# Nanobody recognition of a surface-adhesin protein E-like domain

An exposed tyrosine on a strand gives this site its character: an aromatic ring with mostly hydrophobic neighbours, and positively charged side chains further along. The target is a surface-adhesin protein E-like domain-containing protein from a Pseudomonadota bacterium, and the binder is a nanobody (VHH). Every structure and every change in binding described here is computed; none has been checked by measurement.

Target sequence: MRNFRSSFVIVLFFFTASQVNAEWLELISNDKRSVFIETDLIIPYLADRKMAKELHEYKVARNDGATSLRIRSDYDCKKRMVRTLAVDRVAGEMGVGKIISLNDEPSKWKKIKVTDSLSKVFDFVCKKN

Starting nanobody: EVQLVESGGGLVQAGGSLRLSCVASGILVSKTTMAWYRQPPGNERDWVATITEENTAYADSVKGRFTVSRDNAKNTLYLQMNSLEPEDTATYYCWDWNNSIWGQGTLVTVSS

Predicted structure:
Amino acid sequence: MRNFRSSFVIVLFFFTASQVNAEWLELISNDKRSVFIETDLIIPYLADRKMAKELHEYKVARNDGATSLRIRSDYDCKKRMVRTLAVDRVAGEMGVGKIISLNDEPSKWKKIKVTDSLSKVFDFVCKKN
Amino acid sequence: EVQLVESGGGLVQAGGSLRLSCVASGILVSKTTMAWYRQPPGNERDWVATITEENTAYADSVKGRFTVSRDNAKNTLYLQMNSLEPEDTATYYCWDWNNSIWGQGTLVTVSS
């Protein structure tokens, strides 16, 4: 069985608000970080193009104090490329806490090699049309 | 704070048409990635259509029958649904992808 046991599926419940249907799936876990994807928020917007929300959780705080990143990413599933559309840097676990910075400038497209650890995220986002 | 309010659902005979509206506040629809989803009775929520600043995309099951559009002056997202089939019966949700905000949904029932 793959590491897809959903043992890292996090469901947030807010009893005073609307139903929470965000579901974080851990796709990468190593000694530097975990990478999660919001499974219900993978959205096609053009042929072979999908956008997704990622959460990167670091074991050691970054130089600016960030311990997590909330990322909106853009995948070209045909060319096997990714870019970031927005990156929020957060001092807090799982994207909850003090906002250190918000950056809404899209990055350049970057090729994802098969040997890249981010291939797991690409494969999940781009699977099943 | 962001709010999305859907309307326009109802009962319609197969072959008919409906236009759903999603009135937004707290965002500019013109600058926001928005989507329509639907949840058939007893089933999971399915993607229907996406609109970004420059692009639109449709699920294969609705392509050619449904059109997503917006009126920036009214800050409103639309879903025009033509040639409706009983399989289109669902609660339809407006979705602000950027802020992760759902509307409360509007029910569409298509009778044969």

Numbering is sequential along each chain, so nanobody positions do not follow an antibody scheme.

The tyrosine is target Y45. In the starting model, nanobody CDR2 residues T50, T52, N55 and A57 all pack on it. CDR3 covers the other side of the site, where W97 lies against target I43, M51, A52, K53 and R72. The starting nanobody is the first reference; each trial mutates the current reference, which changes only when a variant is predicted to bind better.

## 1. A57T and S100R

With A57T and S100R in place, the binder is predicted to underperform the reference by a wide margin. In the reference, A57 in CDR2 packs on target Y45, and S100 in CDR3 hydrogen-bonds to target K53. The model does not settle on a reliable placement for the variant, so its new contacts cannot be read. One plausible factor is that R100 brings a positive charge towards K53, which is also positive. The two mutations are not separated, and the reference stays.

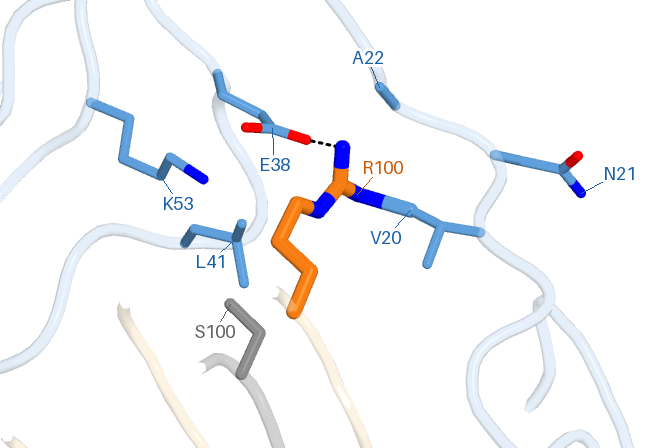
Close-up of S100R, with the old side chain gray, the new one orange and target residues V20, N21, A22, E38, L41 and K53 blue. These views use one predicted model apiece and draw its polar contacts as dashes; the text follows the consensus of the predictions, so the two can differ.

## 2. T33S and A35K

T33S together with A35K appears strongly detrimental to predicted binding. Both positions are in CDR1: T33 packs on target M51, while A35 only just reaches target I43. The variant has no dependable modelled pose. A long, charged lysine probably suits the hydrophobic surroundings of I43 poorly, though the trial cannot say how much T33S contributes. The reference is unchanged.

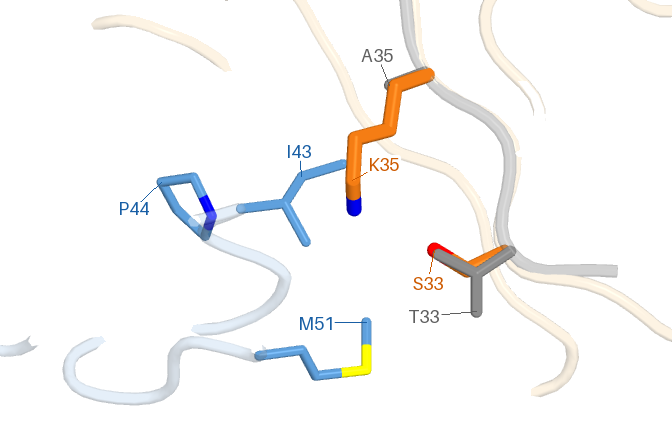
Close-up of T33S and A35K, the variant laid onto the earlier design's pose, with target residues I43, P44 and M51.

## 3. N98G

N98G: predicted binding deteriorates versus the reference, clearly but not drastically. N98, in CDR3, hydrogen-bonds to target R72. G98 loses that bond and instead hydrogen-bonds to target K53 through its own backbone, while the whole pose shifts. Glycine has no side chain to offer R72, which likely accounts for part of the loss. N98 is kept.

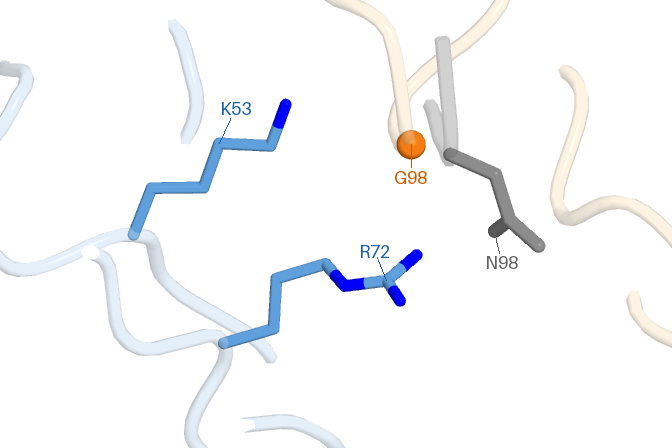
Close-up of N98G, with target residues K53 and R72.

## 4. W97Y and S100F

The pair W97Y and S100F is likely, relative to the reference, to be highly detrimental to binding the target. W97 is the broadest contact in CDR3: it packs on target I43, M51, A52, K53 and R72, its side chain hydrogen-bonds to the backbone of L41, and its backbone hydrogen-bonds to K53. S100 adds a hydrogen bond to K53. The variant's pose is too uncertain to show what survives. Phenylalanine cannot replace the serine's side-chain hydrogen bond, but the effects of the two mutations remain entangled. Neither is carried forward.

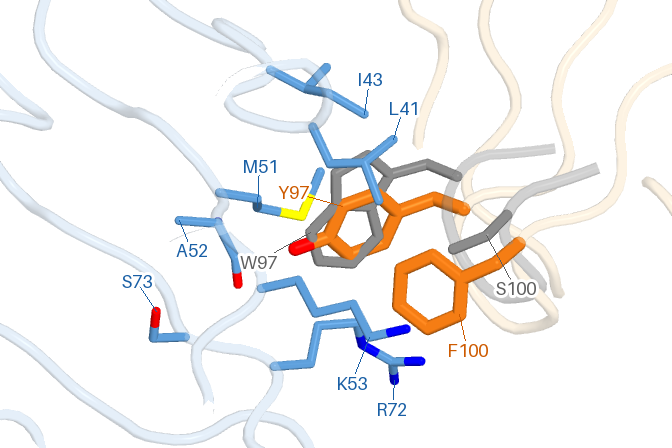
Close-up of W97Y and S100F, with target residues L41, I43, M51, A52, K53, R72 and S73.

## 5. W97L

W97L is predicted to weaken binding severely. Here the tryptophan is replaced alone, so the loss belongs to this position. Leucine is also hydrophobic, but it is smaller, lacks an aromatic ring and has no side-chain group to hydrogen-bond with the backbone of target L41. Those differences probably matter at such a broad contact, although the variant's own pose is not modelled reliably. W97 remains in the reference.

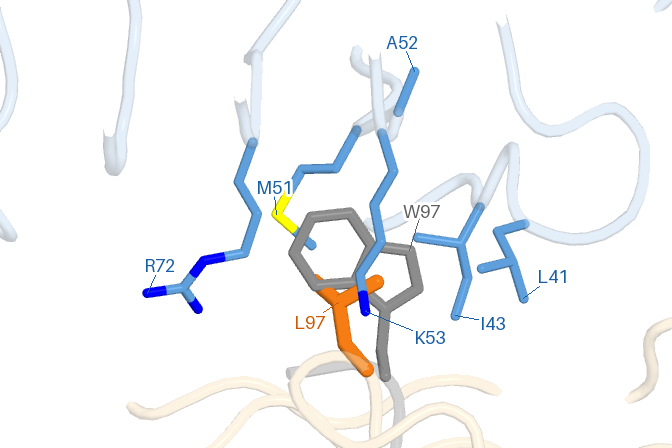
Close-up of W97L, the variant laid onto the earlier design's pose, with target residues L41, I43, M51, A52, K53 and R72.

## 6. N55L and W97L

When introduced into this binder together, N55L and W97L are predicted to impair binding to the target greatly. N55 is in CDR2 and packs on target Y45 and L46; W97 makes the broad CDR3 contact described above. No trustworthy pose emerges for the variant. W97L alone already gives a large predicted loss, which is enough to explain this result, so the trial says little about leucine at position 55. The reference stands.

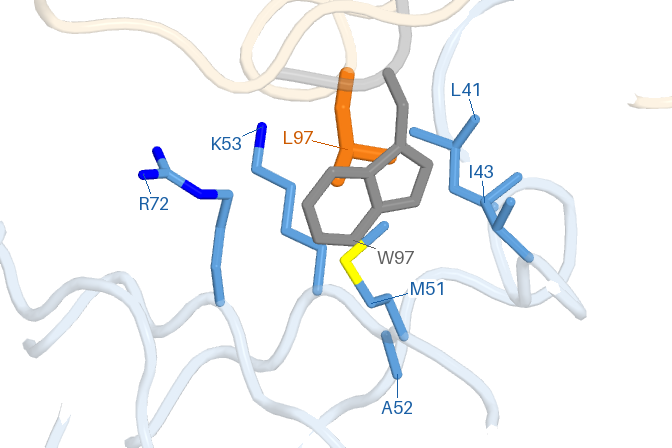
Close-up of W97L, with target residues L41, I43, M51, A52, K53 and R72.

## 7. N55K

With N55K in place, the binder is predicted to fall far short of the reference. This trial isolates position 55, where asparagine packs on target Y45 and L46. Lysine is longer and positively charged, and neither of those target residues carries a negative charge to pair with it; this mismatch may explain the loss. The model gives no firm placement for K55, so its actual contacts are unknown. N55 is retained.

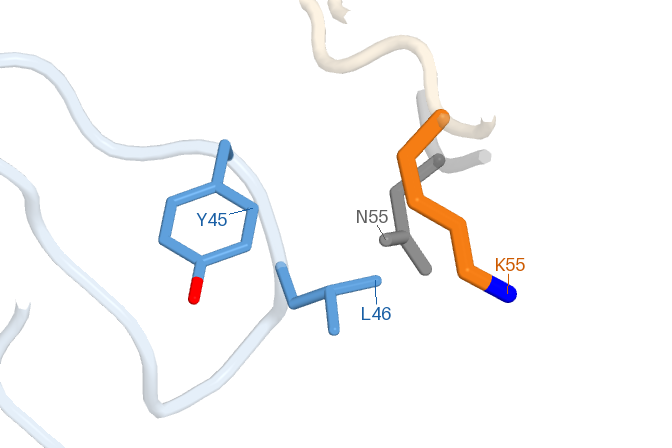
Close-up of N55K, with target residues Y45 and L46.

## 8. N99L

N99L appears detrimental to predicted binding, by a clear but not extreme amount. N99 sits in CDR3 at the edge of the interface and makes only marginal contact with target K53. L99 does the same. The contacts therefore do not explain the decline, and the reference keeps its asparagine.

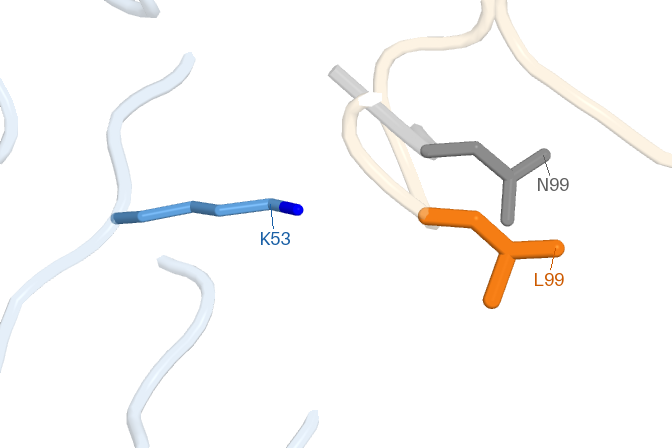
Close-up of N99L, with target residue K53.

## 9. A57I and N98E

A57I and N98E: predicted binding deteriorates versus the reference, plainly though not severely. In CDR2, I57 keeps the packing on target Y45 and adds L46. In CDR3, E98 loses the hydrogen bond that N98 makes to target R72, leaving only slight contact with R72 and K53. The negative charge near two positive residues does not rescue the design, perhaps because the lost hydrogen bond costs more. The trial does not separate the mutations, and neither enters the reference.

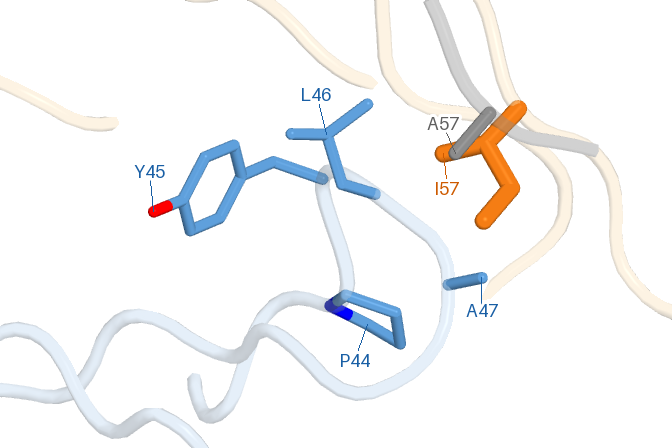
Close-up of A57I, with target residues P44, Y45, L46 and A47.

## 10. S100L

S100L is likely, relative to the reference, to be very detrimental to binding the target. S100 hydrogen-bonds to target K53 from CDR3. Leucine's side chain cannot form such a bond, and its larger, nonpolar character probably suits this spot beside a lysine poorly. As the variant has no well-defined pose, its replacement contacts stay unknown. Because S100L is tested alone, the predicted loss can be assigned to it. The serine stays for now.

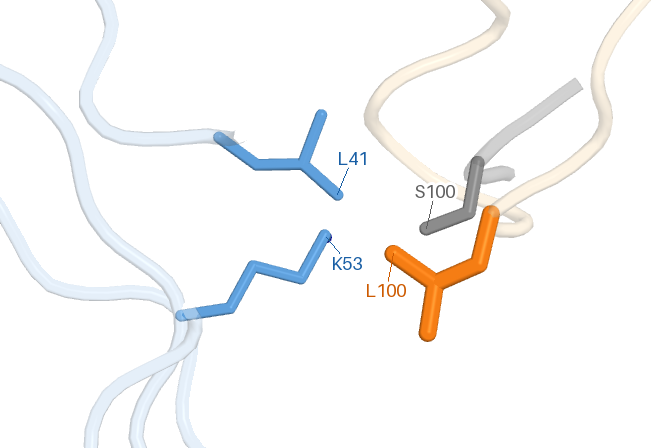
Close-up of S100L, with target residues L41 and K53.

## 11. A35Q and N55D

A35Q combined with N55D is predicted to weaken binding by a large amount. A35, in CDR1, lightly touches target I43, and N55, in CDR2, packs on target Y45 and L46. The variant cannot be placed with confidence. Both mutations add polarity or charge near largely hydrophobic target residues, a possible reason for the loss, but the trial does not show which matters more. The reference does not change.

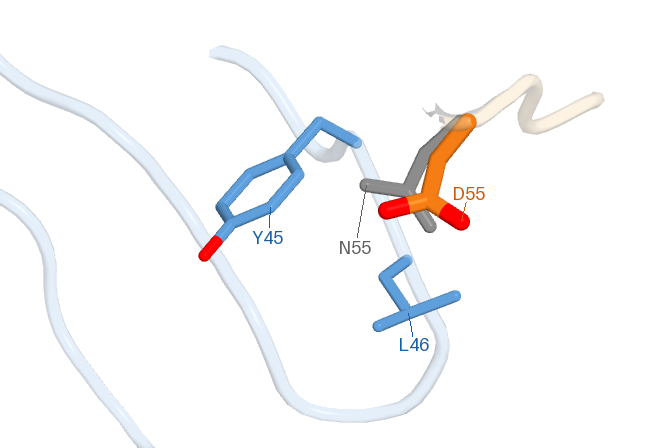
Close-up of N55D, the variant laid onto the earlier design's pose, with target residues Y45 and L46.

## 12. L28P and S100N

When introduced into this binder, L28P and S100N together are predicted to improve binding to the target, by a clear margin. Position 28, in CDR1, has no lasting contact with the target before or after. In CDR3, S100 gives up its hydrogen bond to target K53, and N100 packs on target L41 instead. Exchanging one contact for another does not clearly explain the gain, and neither mutation can be credited alone. Both are carried forward in the new reference.

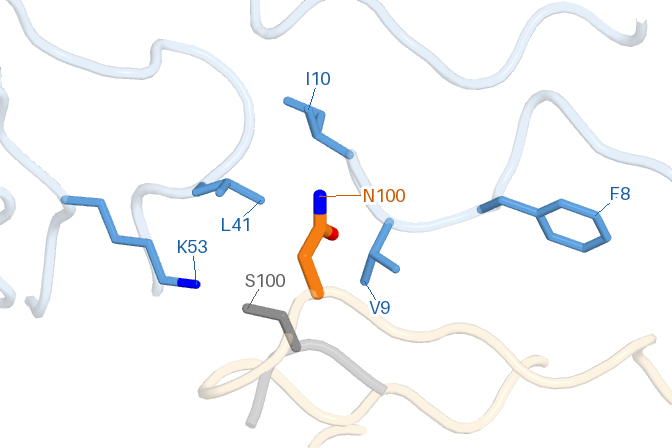
Close-up of S100N, with target residues F8, V9, I10, L41 and K53.

## 13. W97Y and N98K

With W97Y and N98K in place, the binder is predicted to underperform the new reference heavily. W97 still makes its broad set of contacts there, while N98 hydrogen-bonds to target R72 and, through its backbone, to target K53. The variant's pose is not reliable enough to compare. K98 would add a positive charge near two others, so repulsion may contribute, alongside the loss of the tryptophan. The shares of the two mutations are unresolved, and the reference holds.

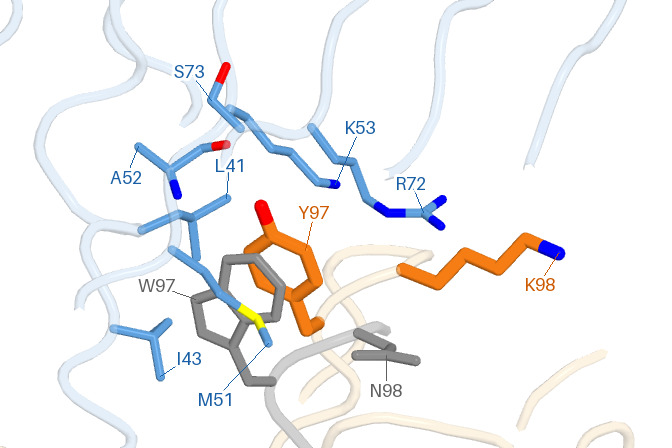
Close-up of W97Y and N98K, with target residues L41, I43, M51, A52, K53, R72 and S73.

## 14. N55S and I101L

N55S with I101L appears detrimental to predicted binding, to a moderate degree. In CDR2, S55 still packs on target L46, but its packing on Y45 gives way to a hydrogen bond from its side chain to the Y45 backbone. Serine's smaller size may leave the tyrosine less well covered. I101, in CDR3, has no steady target contact, nor does L101, so any effect there is not visible at the interface. N55 and I101 stay.

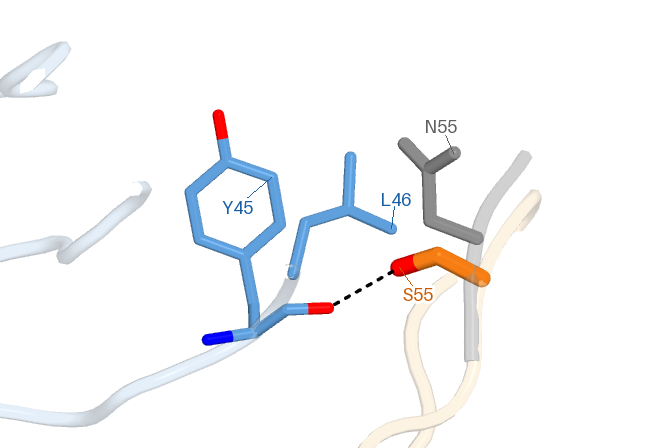
Close-up of N55S, with target residues Y45 and L46.

## 15. T52F

T52F: predicted binding improves greatly over the reference. T52, in CDR2, packs on target Y45 alone; F52 packs on both Y45 and M51. The pose also shifts, and N98 in CDR3 gains packing on target R72. A large aromatic side chain probably suits this hydrophobic pair better than a small threonine. The mutation is tested alone and joins L28P and S100N in the reference.

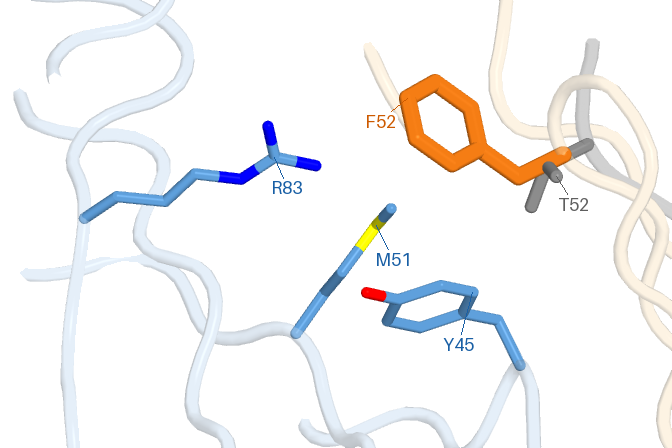
Close-up of T52F, with target residues Y45, M51 and R83.

## 16. N98P

N98P is likely, relative to the reference, to be detrimental to binding the target, by a clear margin. P98 keeps the backbone hydrogen bond to target K53 and the packing on target R72, but loses the hydrogen bond to R72, and the pose shifts. Proline's side chain has no polar group to make that bond, which probably explains some of the decline. N98 remains.

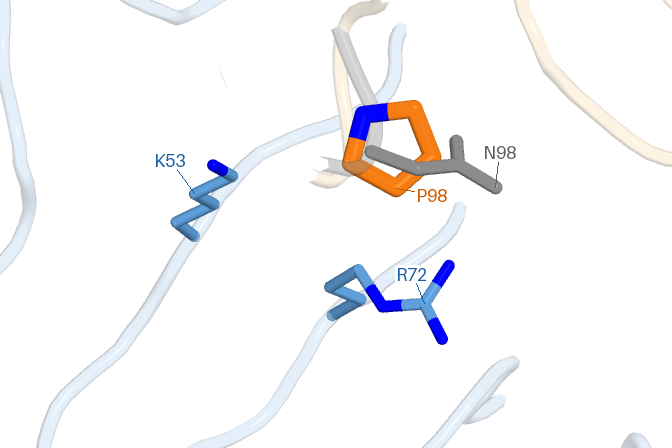
Close-up of N98P, the old binder laid onto the new pose, with target residues K53 and R72.

## The final design

The best predicted binder carries L28P, T52F and S100N, and is expected to bind far better than the starting nanobody.

Final nanobody: EVQLVESGGGLVQAGGSLRLSCVASGIPVSKTTMAWYRQPPGNERDWVATIFEENTAYADSVKGRFTVSRDNAKNTLYLQMNSLEPEDTATYYCWDWNNNIWGQGTLVTVSS

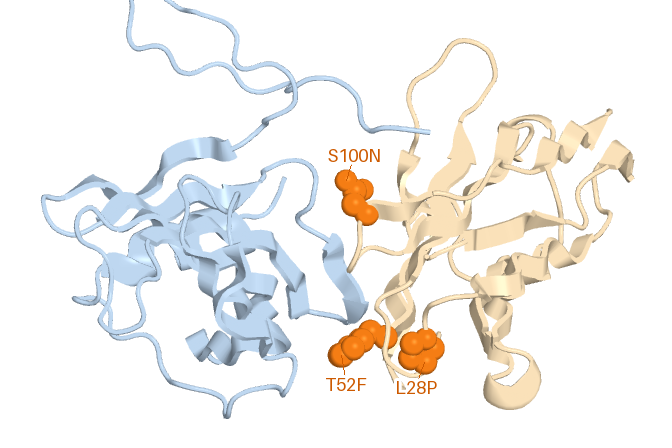
The whole final complex, target pale blue and binder pale orange, with the side chains that differ from the start as orange spheres.

## What this target wants from a binder

The predictions favor a CDR2 that covers target Y45. Position 52 rewards a large aromatic residue that reaches both Y45 and M51. Position 55 favors asparagine: lysine alone is predicted to be very costly, while serine, aspartate and leucine fare worse only in combination with other mutations. Alanine at 57 remains the better-supported choice, though neither threonine nor isoleucine is tested alone there.

In CDR3, W97 is the broad anchor. Leucine fails in the predictions by itself, and tyrosine fails in two pairs, so keeping tryptophan is the safer course. N98 suits a polar side chain that can hydrogen-bond to target R72; glycine and proline each lose that bond and are predicted to bind less well. Position 100 favors something small to medium and polar. Leucine there is predicted to be harmful, and asparagine appears in an improved design, though only alongside L28P.

Near target K53 and R72, added positive charge is best avoided, although arginine and lysine are seen there only in pairs. Large polar or charged residues at position 35 also look risky, with the same reservation. Finally, N99L is a reminder that a residue with little visible contact can still matter to the prediction.